The starting design is a 94-residue minibinder, rich in strands, that lies across the strands and loops of a PLAT domain-containing protein from Marchantiales.

Target: MMSPRTRRSAMWSAILLGLASLLLSSSSSSSASALAAGDVSTRLPDAASLKPDLNLPLCAYTVTTVTGKKIGAGTSSVISLRMENKGGESVFFSELDNGKRHFERGHTDKFDMMGTCVSDLCKMTLYTDDSWDFGDWFVDTVAVSVVTSRGSEKRTWDVHSWLPRDDEAAELFLTVDDCPK

Starting binder: MDKRYVSSFETEDGYLILYFSGSLSQIRPGDSYLVATPEDRLYRVDIDRVSDESADVEIQDASDRRRGPEPPREVEAEILGATDIIVAIRIRIE

In silico complex, binder last:
């Protein structure tokens, strides 16, 4: 069993707080055009001496999910989402949570999040931690809206499937790839 | 927006580098994250302790429900850098 939880103040923030004052909201134009975040090919700070890219721009995302009406369609499992464009740029959300009851059978839910800026999203992957006894989720659709300095982009994926996959593979993820080919 | 979000990826050297949206103070003991590599390998990362330079985490491969459960591994993760809006943490996964 883990020890009692403690949080530590970010002594790190002594220097970094100055940067935050210029932050996210005030430099939106630069953030939005960081579709150059696709150049996050610099993206992969590695174990060598290279430093991570702390200048990654953030964009505002709204994700909308529709849980199907099948019996047992809802879930209380933790659901993660990755979305990608054709070039392999991606944004990841470790938990879709809006502070309300969500993923109820037959319901539509919206999640507002900040994440790395990616344009032309066409592929998405849902992940479940499968943490609940009745954790199977039947997903009808997933839609995204992202707001950049150049405007908004929208995409809808038709899913119509169980997560986890109800087959012998029992995968805890499911992908819908609608990228042009 | 209270919920912290992660972009994650795997390096060639057996490390997972996580980018959290938000500040270091928003990563709290008891927090749990499901993270996926670009190869769809799932990990559960549980935060046990956070300091200025490192975090004690438990990491567990969650990619395949058909394998029996593996115990989490305790790892001292390195905080590679932090701003008020992004934190990068490196975790050995091999």

Binder Y5 and V6 rest against target F92, F93, S94 and M113. Binder L34, A36, D40 and L42 gather around target Y127, while Y19 and I86 meet the target stretch from P52 to L56. Salt bridges join binder K3, D40, R44 and R65 to target E95, R82, D129 and D130, respectively.

All structures and outcomes here come from computation, with no assay behind them. Each trial makes its swaps in the template, the best design so far.

For trial 1, with D40N, V50I and G81D, the predicted outcome is a loss of affinity. Neutral N40 keeps the hydrogen bond to target Y127 but gives up the salt bridge to R82. Binder position 81 loses a light touch on target L54, and position 50 makes no lasting contact. The missing charge may matter, but no swap is isolated. The starting design remains the template.

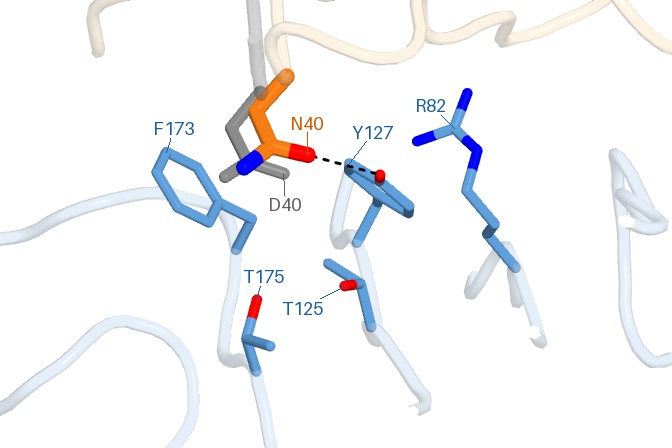
D40N near target R82, Y127 and F173, with the old side chain gray, the new one orange and target residues blue. Throughout, dashed lines are the polar contacts of just the one model drawn; the text goes by what most predictions agree on, which may be fewer bonds.

With S8R and F9V in trial 2, the binder may well bind far more avidly, the prediction suggests. In its first strand, V9 settles against target F92, where F9 had no stable contact, and R8 grazes target L56, F92 and T116. The pose shifts, adding hydrogen bonds from binder Y5 and V6 to the backbone of target M114 and S94. A smaller residue at 9 plausibly lets this edge seat closer, though the swaps share the credit. Both enter the template.

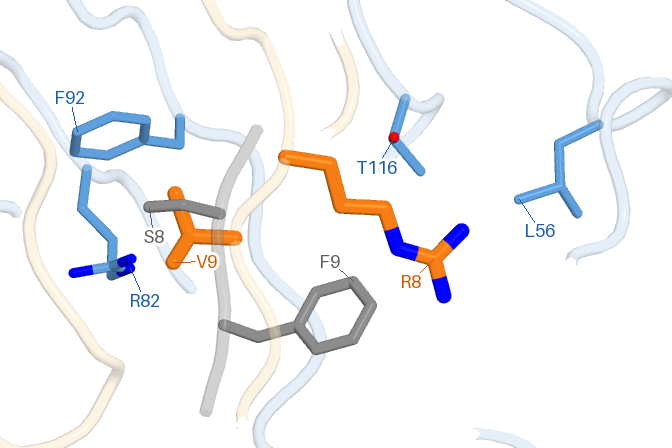
S8R and F9V beside target L56, F92 and T116, with the old binder overlaid on the new pose.

In the T37W and E58L variant of trial 3, the modelled bond with the target is far weaker than in the template. Binder position 37 loses its backbone hydrogen bond to target R82, and nearby D40 comes away from target Y127. Since position 58 is off the interface, crowding by tryptophan is the likelier cause. Neither swap is kept.

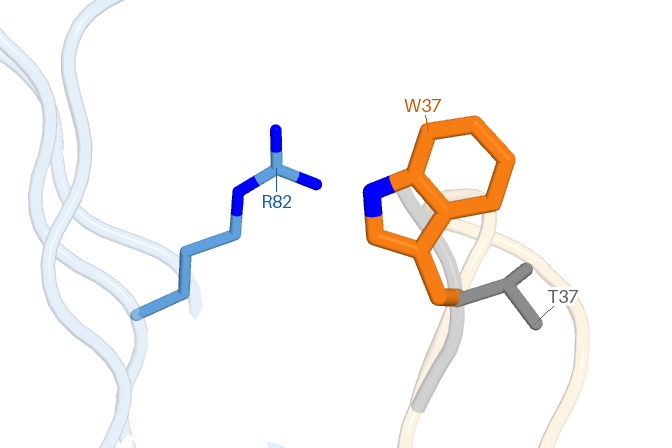
T37W beside target R82, with the old binder overlaid on the new pose.

Trial 4 tries E12S, E74R and T83S on the target: a probable wash. Binder S12 brushes target P45, S83 lies more lightly on target L54 than threonine does, and position 74 stays out of contact. These look like peripheral changes, and the template stands.

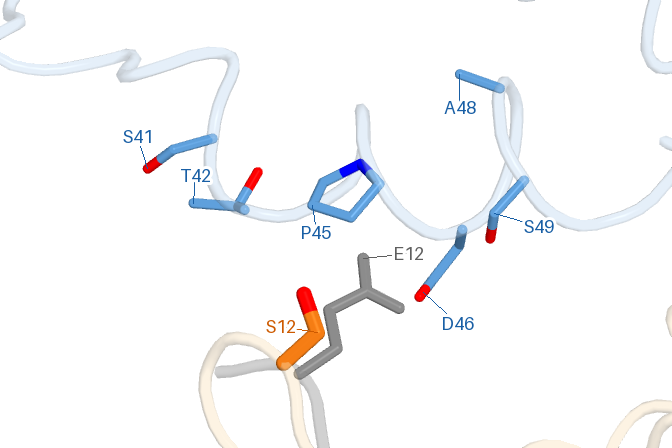
E12S near target P45, D46 and A48.

Predicted binding after K3A and E12S, in trial 5, is on par with that of the template, which is retained. Binder K3 by now only skims target E95, so alanine probably has little to lose. S12 finds no lasting partner here.

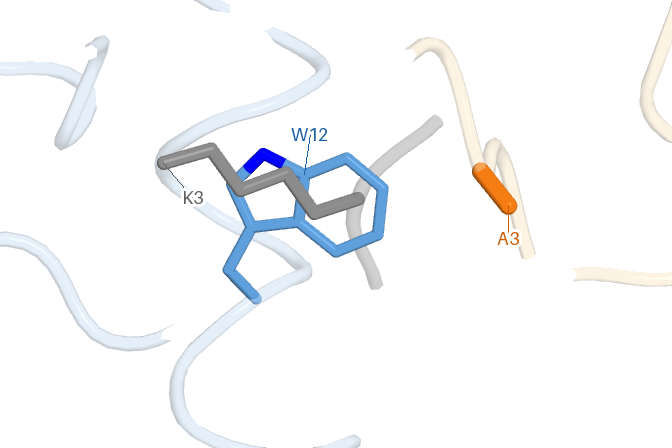
K3A with target W12, the old binder overlaid on the new pose.

Trial 6 assesses D40F and E74K; the variant is predicted to bind less strongly than the template. Binder F40 lies against target T125, Y127 and F173 but cannot supply the hydrogen bond to Y127, and binder L42 leaves target L172. With position 74 still out of contact, added nonpolar surface seems a poor trade for that bond. Both swaps are dropped.

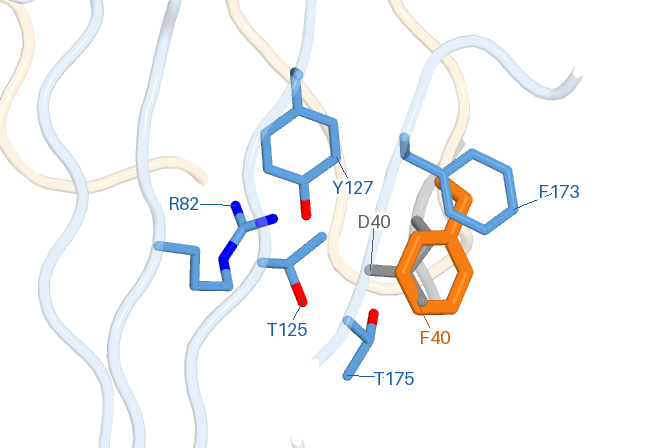
D40F among target T125, Y127 and F173.

For K3N, V6Q and D56Y in trial 7, the computed outcome is reduced affinity. Binder V6 nestles against target F92 and S94 and pairs with the S94 backbone, whereas Q6 only grazes that stretch. N3 gains contact with target M113, and Y56 has no partner. The long, polar glutamine may unsettle the backbone pairing, and the template is unchanged.

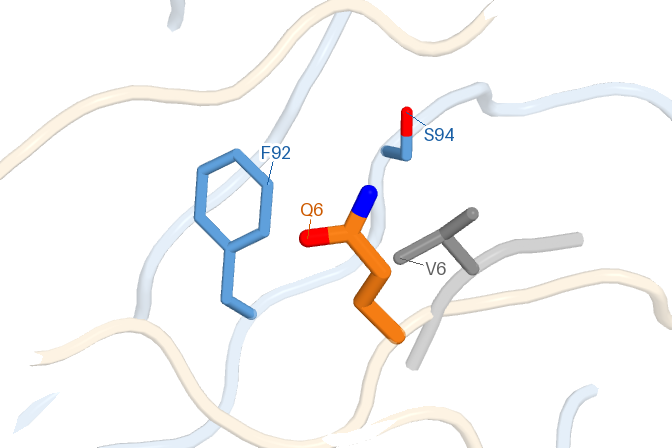
V6Q beside target F92 and S94.

With Y33L and L42I in trial 8, the binder is expected to bind much as before. Binder I42 covers target Y127 and L172 just as leucine does, and position 33 stays at the fringe of target S94. The patch appears to accept either aliphatic shape at 42. Neither swap is carried forward.

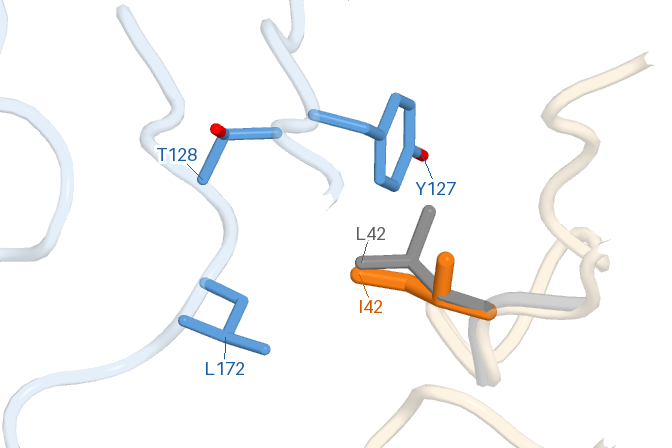
L42I against target Y127, T128 and L172, with the old binder overlaid on the new pose.

In trial 9, the K3A and D40N variant has a predicted hold about as strong as the template's, and is not adopted. A3 sheds a marginal contact with target E95, while N40 preserves the hydrogen bond to target Y127 and the packing against Y127 and F173. D40 in this template already lacks the salt bridge to target R82, which may explain the difference from trial 1.

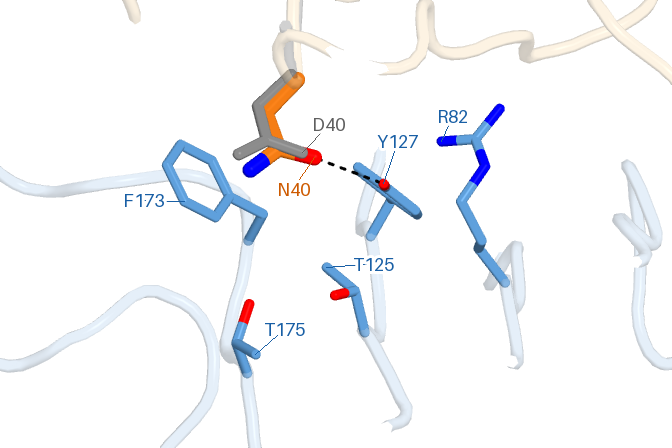
D40N near target R82, Y127 and F173, with the old binder overlaid on the new pose.

Trial 10 brings R49H, D56W and R66I: probably no change in modelled binding. Binder R66 trades its hydrogen bond to the target E168 backbone for isoleucine's faint touch on A170, and the other positions make no lasting contact. That loop bond looks dispensable. The template stays.

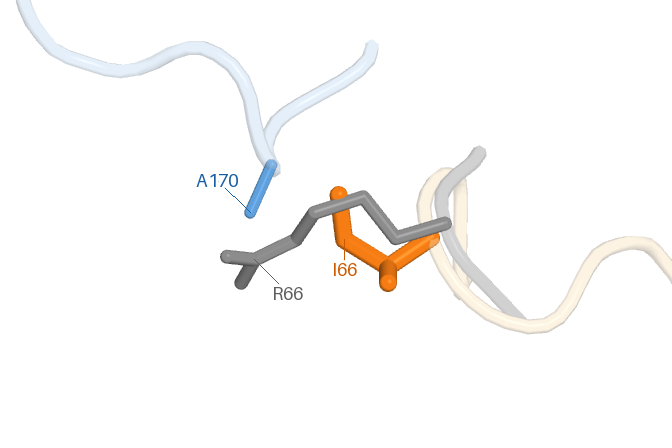
R66I near target A170, with the old binder overlaid on the new pose.

After A62V, R66N and E76Y in trial 11, computed binding is level with the template's. The bond from binder position 66 to target E168 again goes without evident cost. V62, like alanine, merely brushes target L172, and Y76 has no steady partner. None of these is kept.

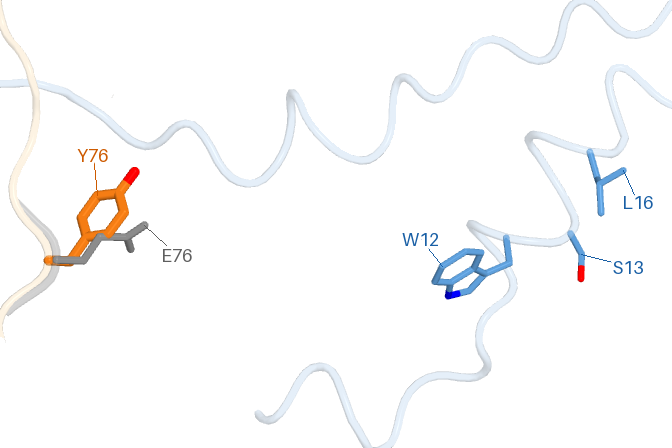
E76Y with target W12, S13 and L16.

Trial 12 assesses V9W and P38R; the variant is expected to bind far less strongly than the template. Binder W9 reaches target R82 as well as F92, and the R38 backbone bonds to target Y127, but the binder takes a different pose. The result fits the idea that a large aromatic at 9 hinders seating, although losing proline's rigidity may also contribute. Both swaps are set aside.

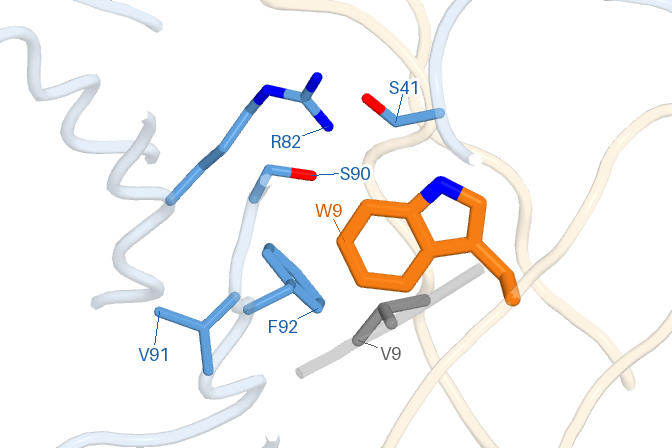
V9W near target R82, V91 and F92.

For trial 13, with V6L, D40V and V75I, the prediction is a large loss of affinity. Binder L6 still meets target F92 and S94, and V40 still meets Y127 and F173, but the hydrogen bonds at both sites disappear, as does the one from binder Y5 to target M114. Position 75 is off the interface. Packing alone seems insufficient here, and the template holds.

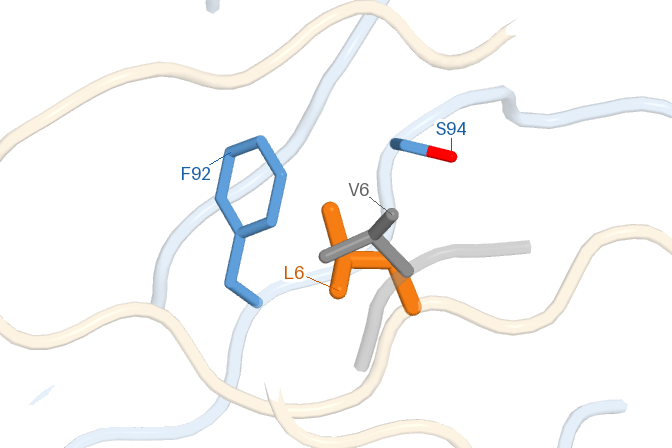
V6L beside target F92 and S94.

With Y5L, L42F and E58M in trial 14, the binder is predicted to bind far less avidly. L5 abandons the tyrosine's contacts with target F93, M113 and M114, and neighbouring V6 detaches from target S94. F42 keeps leucine's partners, target Y127 and L172, and M58 has none. Suspicion therefore falls mainly on position 5, though extra bulk at 42 cannot be excluded. The swaps are discarded.

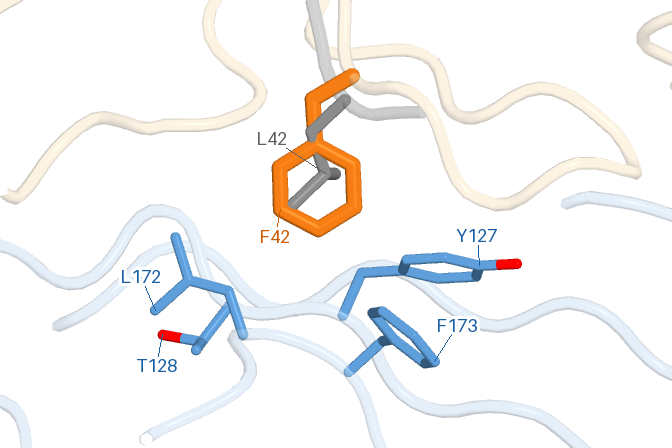
L42F against target Y127, L172 and F173.

In the Y5T, I86V and R90P variant of trial 15, the computed association is far weaker than in the template. Binder T5 loses the target F93 and M113 patch, V86 loses target L58, and the binder adopts another pose. Proline could also distort the binder strand it sits in. Removing the tyrosine again looks costly, but the effects are entangled. The template is unchanged.

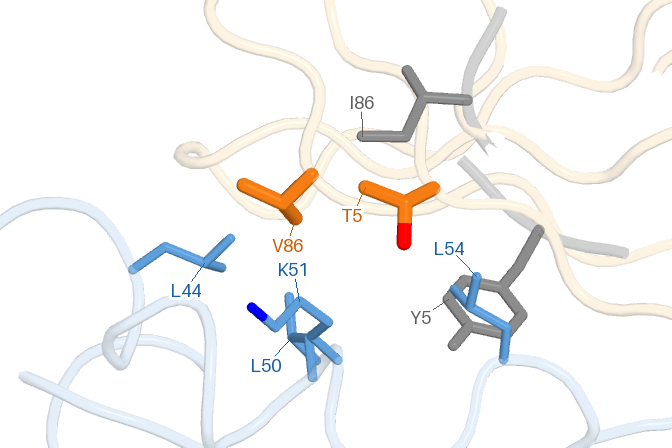
Y5T and I86V with target L44, L50, K51 and L54, the old binder overlaid on the new pose.

Trial 16 tries S7T, D40N and A62I on the target: a probable improvement in predicted binding. Binder T7 keeps its backbone pairing with target F92 and adds hydrogen bonds to the backbone of F92 and T116. I62 packs against target D129, where alanine only skimmed L172, and N40 retains the contacts with target Y127 and F173. Since D40N appears neutral in trial 9, the gain more likely comes from T7, I62 or both. All of these swaps enter the template.

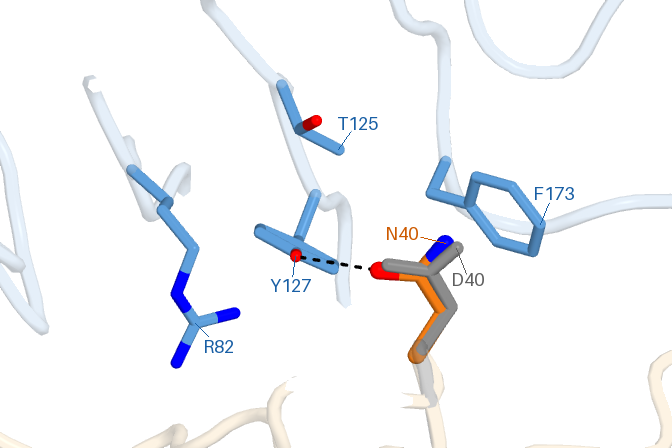
D40N among target R82, T125, Y127 and F173, with the old binder overlaid on the new pose.

The best design overall carries S7T, S8R, F9V, D40N and A62I. It is predicted to bind far better than the start, with a confidently modelled interface.

Final binder: MDKRYVTRVETEDGYLILYFSGSLSQIRPGDSYLVATPENRLYRVDIDRVSDESADVEIQDISDRRRGPEPPREVEAEILGATDIIVAIRIRIE

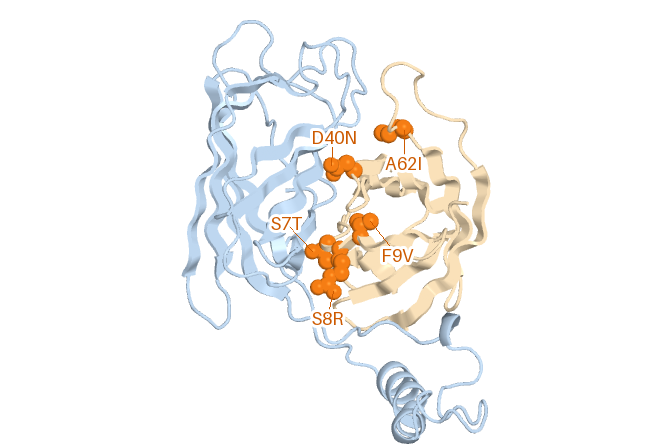
The final complex, with the target pale blue, the binder pale orange and side chains that differ from the start as orange spheres.

The predictions favor a binder whose positions 5 to 9 lie snugly along target F92 to S94, backbone to backbone. That means tyrosine at 5 for target F93, M113 and M114, compact valines at 6 and 9, and a small hydroxyl side chain at 7. Binder T7, R8, V9 and I62 all belong to improved designs, but none is tested alone.

Around target Y127, the predictions favor a small hydrogen-bonding residue, aspartate or asparagine, at binder position 40, leucine or isoleucine at 42, and a backbone at 37 that can reach target R82. Binder R44 and R65 pair with target D129, D130 and D136, and binder Y19 covers target P52, L54 and L56, though these are never varied. Binder positions 3, 12, 33 and 66 appear tolerant. The changes to avoid, each seen only alongside other swaps, are leucine or threonine at 5, longer side chains at 6, large aromatics at 9 or 37, and nonpolar residues at 40.